# A nanobody against a Fibrobacter XRE-family regulator

The target, an XRE-family helix-turn-helix DNA-binding transcriptional regulator from unclassified Fibrobacter (possibly one domain of it): MVYKEHVLKKVMRHIFLSRRQDKGLTQNGLSEISNITRQFISQVESGKRQPSVQTLCNLATAYGLSISELFLEIDTLYSQFDEGPGPENHP

The starting nanobody: QVQLVESGGGLVQPGGSLRLSCAASRSLESLYLTGWYRQAPGKERESVASHKVFGSPKYADSVKGRFTISRDNAKNTVYLQMNSLKPEDTAVYYCTTSRLSDRVPSWGQGTQVTVSS

Backbone model:
């Protein structure tokens, strides 16, 4: 299985948006508790950027999650794309 | 919590159609799963249609080909188009949502659908 960048961007957008809304936070509010810039949060939530591992760790810390719990969410969301039209595998 | 308001239920003759609507208080793109359940008198609540945020819709066998779930992200609204309605479709229909982090889904208050001649 090869993880596709455009799918991961949608997954990351979902996680950032959903978790921020769960806390009732603005992008600035999330920035204050996560050590992630507001501009970067905006770019991830618009599907323009992927977070680094460091950024994911900061996000997990802000929400009281282990990094393994956060990666389980990523994998769970990603697997939904395998339920649609057959994925194309790329080397 | 996500707030859900259903509408569009009513009385219809067999063979008729209805479209149910469910307005959500949050963007549908931030929800993991949206769906419709129904409960007829004296029966267990059953899933009718479900739609994961990135997946394809899934349907109960009893409604396949007759019912279609859809969503309008701009209006934060989920729909259930019900065609070729039968008396056995009579039930209270509930919109449901869950976030990936939810242990228990959110539910609307329900809307009554009655199929009777």
């Amino acid at each position: 299985m090869v993880y596709k960048e455009h799918v991961l961007k949608k997954v990351m957008r979902h996680i950032f948006l959903s978790r921020r809304q769960d806390k009732g936070l603005t992008q600035n509010g999330l920035s204050e508790i996560s050590n992630i810039t507001r501009q970067f949060i905006s770019q991830v939530e618009s599907g323009k950027r992927q977070p680094s591992v460091q950024t994911l760790c900061n996000l997990a810390t802000a929400y009281g999650l282990s990094i393994s719990e956060l990666f389980l969410e990523i994998d769970t969301l990603y697997s939904q794309f395998d339920e649609g039209p057959g994925p194309e595998n790329h080397p | 919590q996500v707030q859900l308001v259903e509408s569009g239920g009513g009385l219809v003759q067999p063979g008729g159609s209805l479209r149910l609507s469910c307005a959500a208080s949050r963007s549908l793109e931030s929800l993991y799963l949206t769906g419709w359940y129904r409960q007829a008198p004296g029966k267990e609540r059953e899933s009718v249609a479900s739609h994961k945020v990135f997946g394809s819709p899934k349907y109960a066998d009893s409604v396949k080909g007759r019912f279609t779930i859809s969503r309008d992200n701009a209006k934060n609204t989920v729909y259930l188009q019900m065609n070729s309605l039968k008396p056995e479709d009579t039930a209270v229909y509930y919109c449901t949502t869950s976030r990936l982090s939810d242990r228990v889904p959110s539910w609307g208050q329900g809307t009554q659908v009655t199929v009777s001649s």

The starting binder sat against helical stretches of the target, with CDR1 at R13, H14, L17, S18 and Q21, CDR2 around K10, V11, L77, Q80 and F81, and CDR3 at D22, E73 and L77. Numbering is sequential along each chain, without an antibody scheme. All structures and binding outcomes here are computed predictions, with no measurements behind them.

## 1. E29->D/F54->L

With E29->D/F54->L, the binder's predicted hold tightened greatly, and this candidate became the running best. In CDR1, the shorter D29 kept the salt bridge to target R13 and added packing against it. In CDR2, L54 retained target K10, V11, L77 and Q80 but gave up H14 and F81. The pose also shifted, so the gain could not be assigned to either replacement.

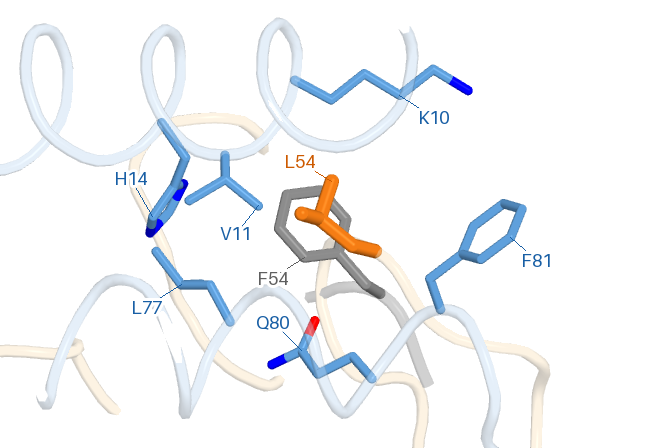
F54->L beside target K10, V11, H14, L77, Q80 and F81, with the old side chain gray, the new one orange and target residues blue. The close-ups each come from a single predicted structure, whose polar contacts are dashed; the text counts only contacts that most of the models share.

## 2. S27->Y

The computed verdict on S27->Y was strongly detrimental. This CDR1 serine had only grazed target Q21, and tyrosine left no credible pose, perhaps for lack of room.

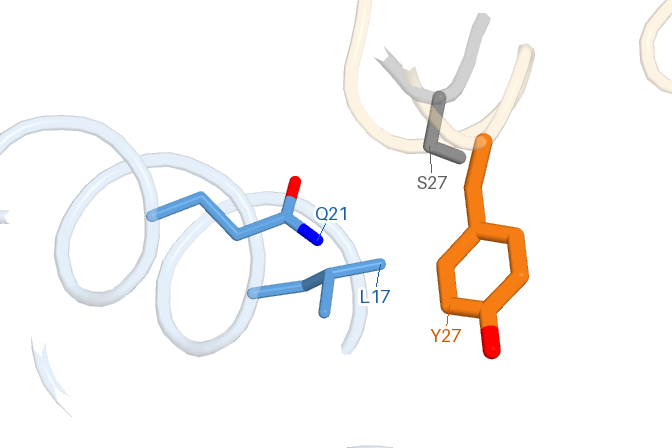
S27->Y near target L17 and Q21.

## 3. L54->I/T96->E

The L54->I/T96->E variant was predicted to lose much of its affinity. L54 had lain against target K10, V11, L77 and Q80, while T96 in CDR3 had brushed P91. No reliable complex emerged, and either the branching of isoleucine or the new charge could have been responsible.

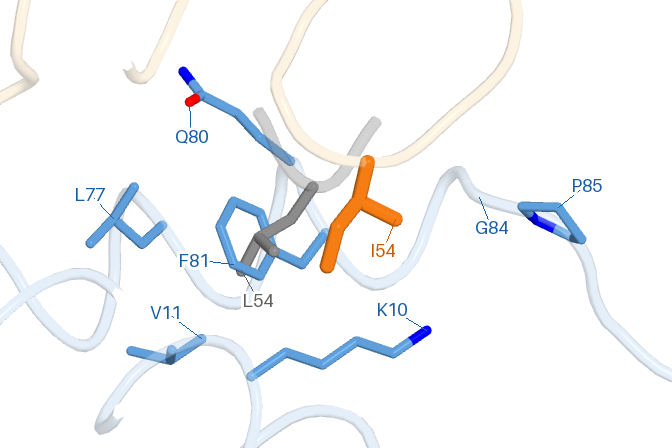
L54->I among target K10, V11, L77, Q80 and F81.

## 4. G55->I

G55->I was a probable major impairment. The CDR2 glycine had scarcely met target Q80, yet its replacement could not be placed with confidence. The loop may have needed glycine's small size or backbone freedom.

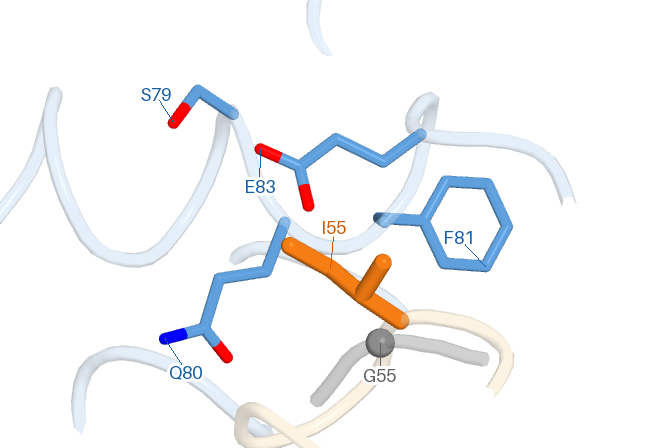
G55->I, laid onto the earlier pose, near target S79, Q80, F81 and E83.

## 5. R99->T

With R99->T, the modelled hold tightened, giving a new running best. The CDR3 arginine had formed a salt bridge with target D22, which threonine hardly reached. The contacts did not explain the gain, though the bridge was evidently dispensable.

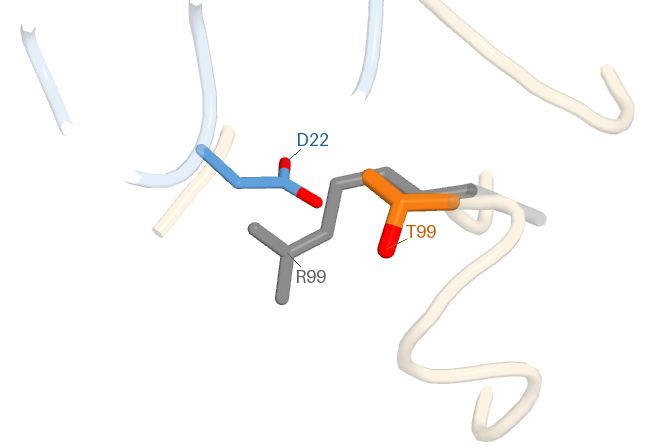
R99->T opposite target D22.

## 6. Y32->W/L54->F

The predicted verdict on Y32->W/L54->F was detrimental. W32 in CDR1 met the same target residues as tyrosine: T76, L77 and Q80. F54 added H14, Q80 and F81 to its packing, and in a shifted pose binder K52 formed a salt bridge with target E83. The two larger side chains may have fitted less comfortably despite these extra contacts.

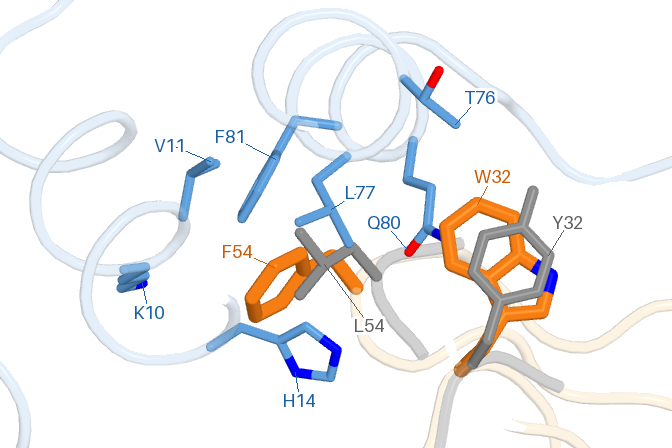
Y32->W/L54->F against target K10, V11, H14, T76, L77, Q80 and F81.

## 7. S30->N

The S30->N variant was expected to lose affinity heavily. In CDR1, S30 had rested on target L17 and hydrogen-bonded to Q21. Asparagine is also polar but larger, and the absence of a dependable pose suggested a tight space.

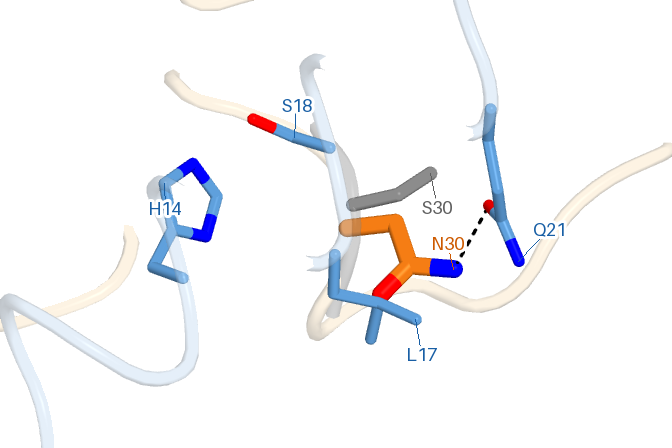
S30->N beside target H14, L17, S18 and Q21.

## 8. K52->I

K52->I was a probable improvement and joined the running best. Both side chains packed against target Q80 from CDR2, but contacts around them changed. Binder L54 reached F81 and traded its backbone hydrogen bond to Q80 for one with the backbone of D82. Binder S30 regained a backbone bond to S18, while Y32 left Q80. A branched, uncharged side chain may have seated the loop better.

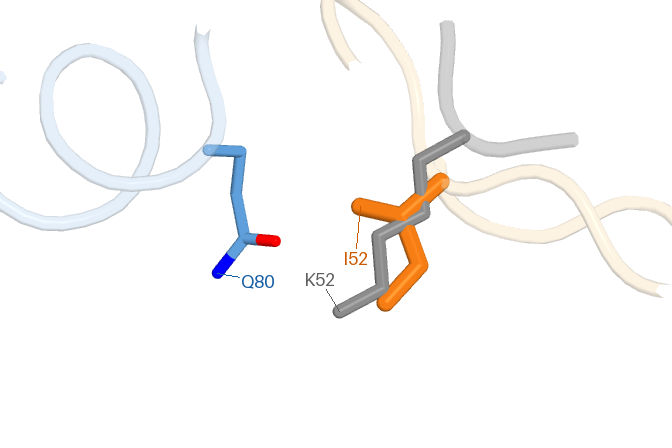
K52->I against target Q80.

## 9. H51->F

With H51->F, the predicted hold loosened sharply. Phenylalanine kept this CDR2 position's contact with target P87, but binder R26 and S30 lost hydrogen bonds to S18, and L54 left L77. New contacts from binder Y32 to Q80 and from L100 to H14 and I15 did not compensate.

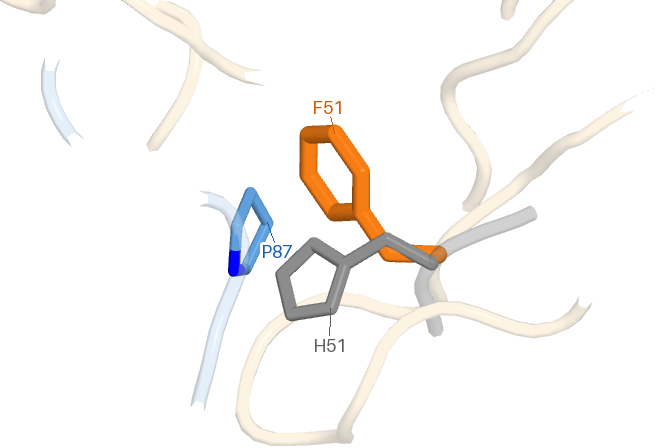
H51->F next to target P87.

## 10. S56->T

The computed verdict on S56->T was inconsequential, so serine stayed. Threonine preserved the CDR2 hydrogen bond to target D82 and added packing on G84, but lost the bond to the P85 backbone. These changes plausibly cancelled out.

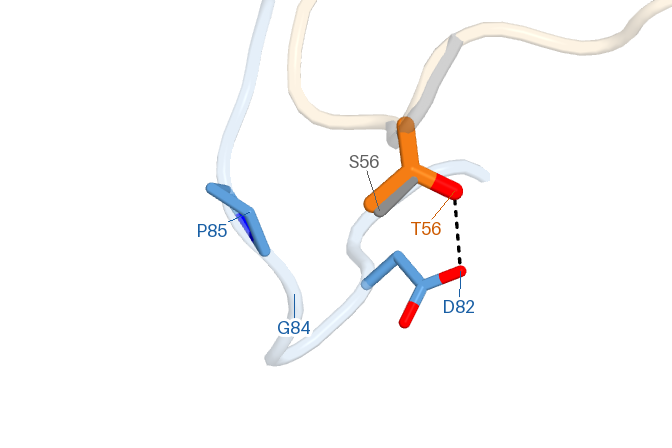
S56->T near target D82, G84 and P85.

## 11. I52->V

The I52->V variant was predicted to lose affinity. Valine still touched target Q80, so the contacts offered no clear cause. With one carbon fewer than isoleucine, it may have filled the space less well.

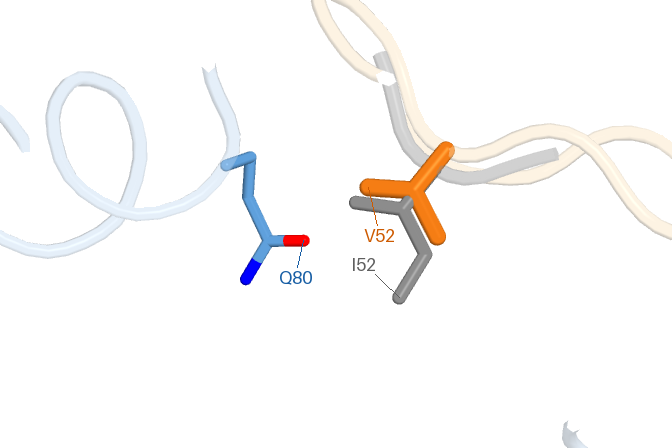
I52->V against target Q80.

## 12. R26->W/D29->Q

R26->W/D29->Q was a probable severe impairment. Binder R26 had formed a salt bridge with target D22 and a hydrogen bond to the S18 backbone, whereas tryptophan merely lay against Q21 and D22. Q29 kept the backbone bond to H14 but lost the bridge to R13. Removing both CDR1 charge pairs was a likely cause, although their separate costs were unknown.

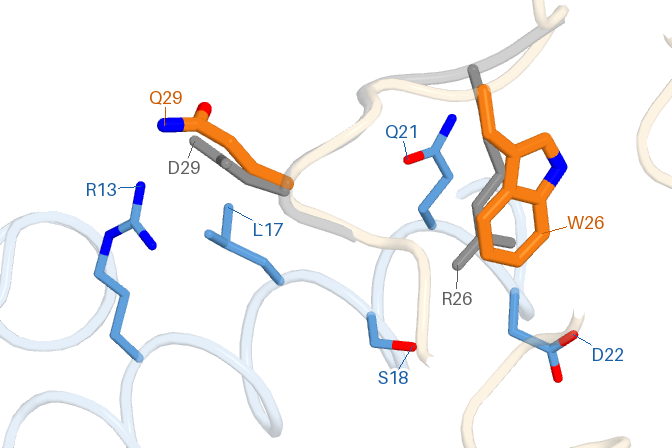
R26->W/D29->Q facing target R13, L17, S18, Q21 and D22.

## 13. L54->K

With L54->K, the modelled hold loosened drastically. Leucine had packed against target V11, L77, F81 and K10, and lysine yielded no trustworthy pose. A positive charge was probably unwelcome in a largely nonpolar patch bordered by another lysine.

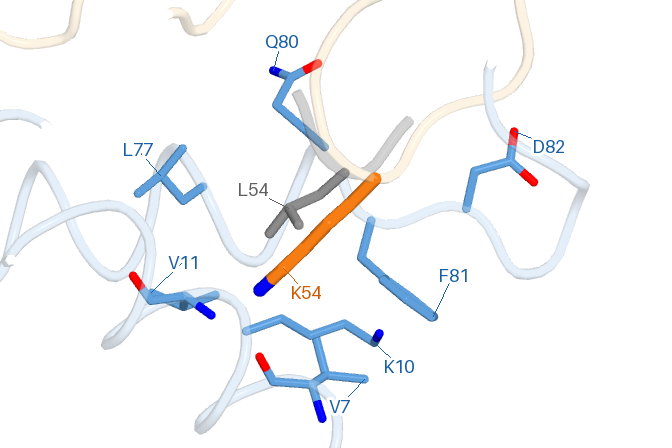
L54->K, laid onto the earlier pose, among target K10, V11, L77, F81 and D82.

## 14. S27->Q/L54->F

The predicted verdict on S27->Q/L54->F was heavily detrimental. Where serine had barely reached, Q27 packed on target L17 and hydrogen-bonded to Q21, and F54 added H14. However, binder R26 lost its bond to S18, I52 left Q80, and S56 stopped packing on D82. Local gains seemed to come at the expense of the wider fit.

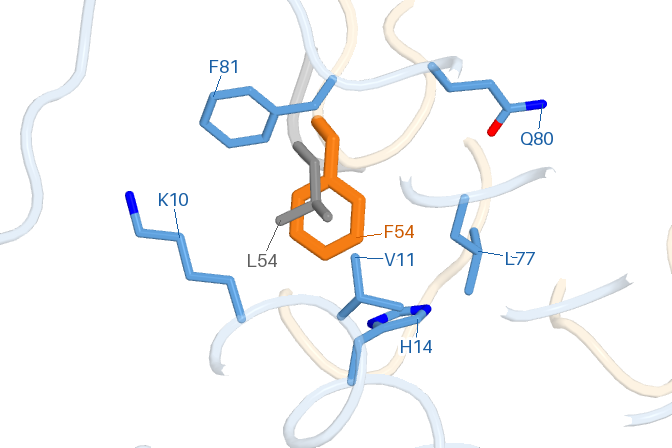
L54->F among target K10, V11, H14, L77, Q80 and F81.

## 15. H51->Q

The H51->Q variant was expected to lose a great deal of affinity. As with phenylalanine, contact with target P87 survived while binder R26 and S30 lost their bonds to S18 and L54 left L77. Since an aromatic and a polar replacement did similar damage, histidine's particular shape and hydrogen bonding may have helped position the loops.

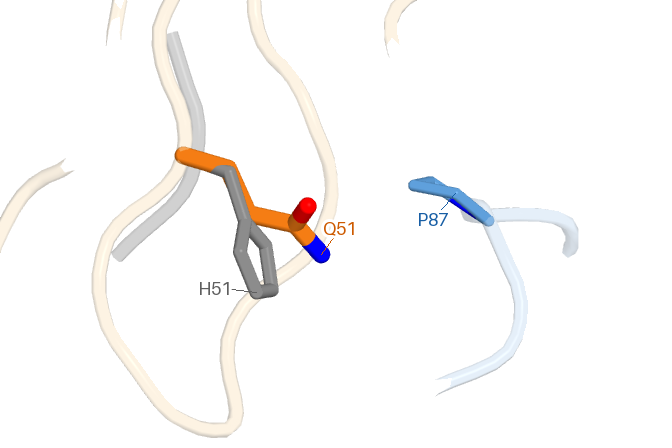
H51->Q next to target P87.

## 16. S30->N

S30->N, now on the I52 background, was a probable major impairment. Serine had packed on target L17 and Q21, with a hydrogen bond to Q21 and a backbone bond to S18. Asparagine again gave no convincing complex, reinforcing the inference that space was limited.

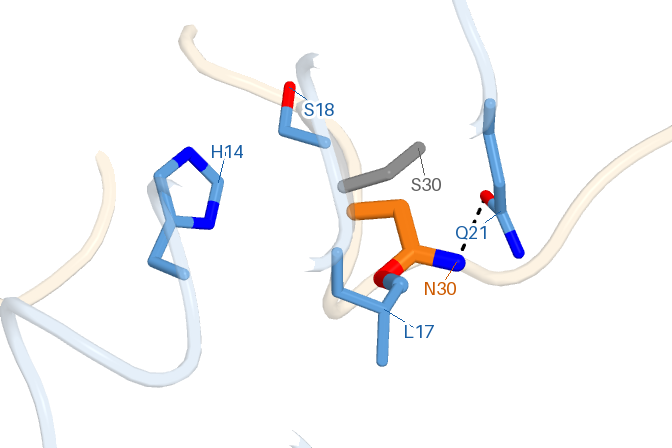
S30->N beside target H14, L17, S18 and Q21.

## 17. L54->F

With L54->F alone, the predicted hold loosened greatly. The ring kept leucine's contacts and added target H14, but binder R26 and S30 lost their bonds to S18, and S56 its packing on D82. The extra bulk apparently disturbed neighbouring interactions. This replacement could by itself have accounted for the decline in candidate 14.

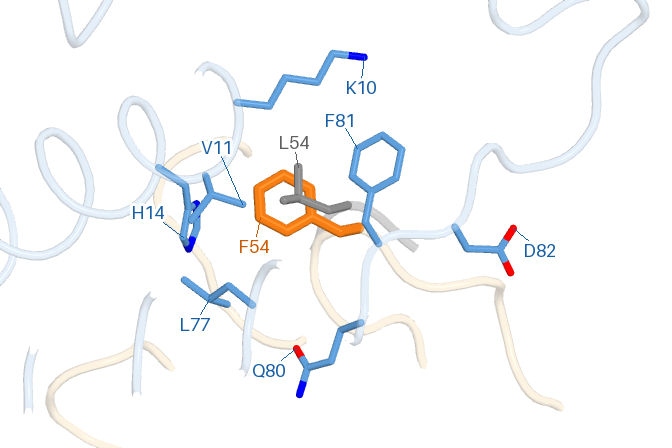
L54->F among target K10, V11, H14, L77, F81 and D82.

## 18. S101->Y

The computed verdict on S101->Y was strongly detrimental. In CDR3, tyrosine exchanged serine's hydrogen bond to target D22 for bonds to S18 and packing on R19 and D22. Elsewhere, binder L54 lost L77 and framework R71 lost P87, suggesting that the ring nudged the binder out of its seat.

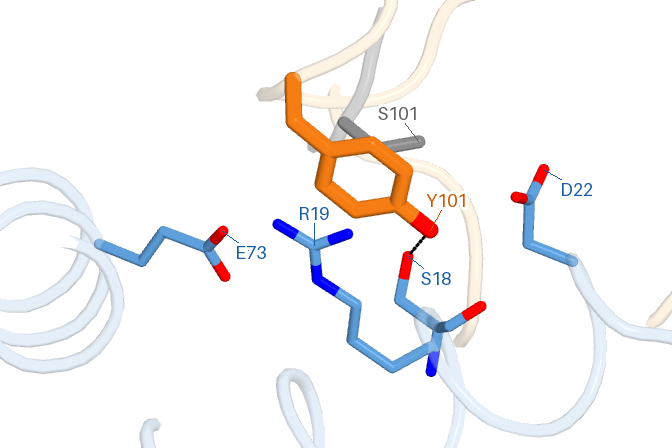
S101->Y near target S18, R19, D22 and E73.

## 19. R103->I

The R103->I variant was predicted to lose much of its affinity. This CDR3 arginine had only skimmed target T76, yet isoleucine left the pose unresolved. So slight a contact did not explain the loss.

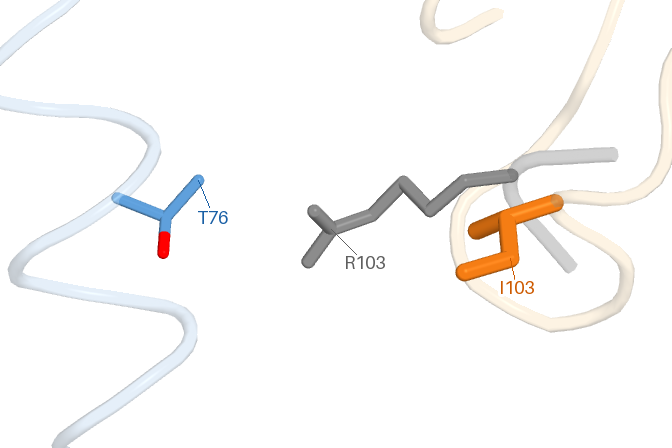
R103->I, laid onto the earlier pose, near target T76.

## What the predictions favor

The best design overall was candidate 8, carrying E29->D/K52->I/F54->L/R99->T: QVQLVESGGGLVQPGGSLRLSCAASRSLDSLYLTGWYRQAPGKERESVASHIVLGSPKYADSVKGRFTISRDNAKNTVYLQMNSLKPEDTAVYYCTTSTLSDRVPSWGQGTQVTVSS

Its predicted binding was far better than that of the start, although confidence in the modelled interface was only moderate.

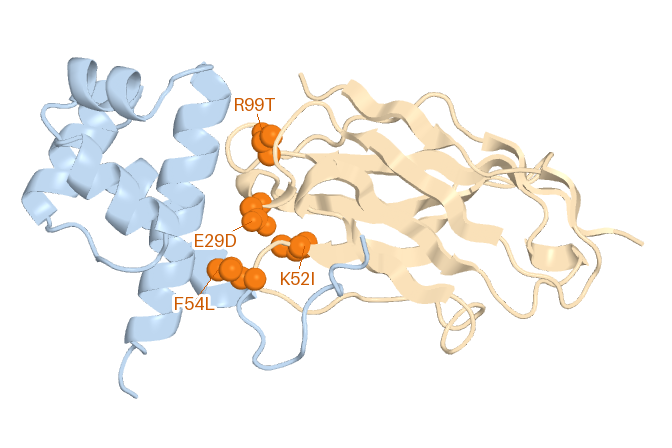
The final complex, with the target pale blue, the binder pale orange and side chains that differ from the start as orange spheres.

In CDR1, the predictions favored complementary charges, with D29 facing target R13 and R26 facing D22, and a small serine at 30 against L17, S18 and Q21. In CDR2, they favored leucine at 54 for the target's K10, V11, L77 and F81 patch, isoleucine over lysine or valine at 52, histidine at 51, glycine at 55 and a small hydroxyl side chain at 56 for D82. In CDR3, threonine was preferred to arginine at 99, and serine at 101 bonded to target D22.

Binder V53 on target H14, Y32 and L100 on L77, and P57 and framework residues 71 to 73 along the target's C-terminal tail completed the interface, though none was varied alone.

The predictions argued against phenylalanine or lysine at 54, tyrosine at 27 or 101, asparagine at 30, isoleucine at 55 or 103, and removing both CDR1 charges. They favored side chains that left the surrounding contacts intact, especially the hydrogen bonds to target S18 and the packing of L54 on L77, over larger ones that added contacts of their own.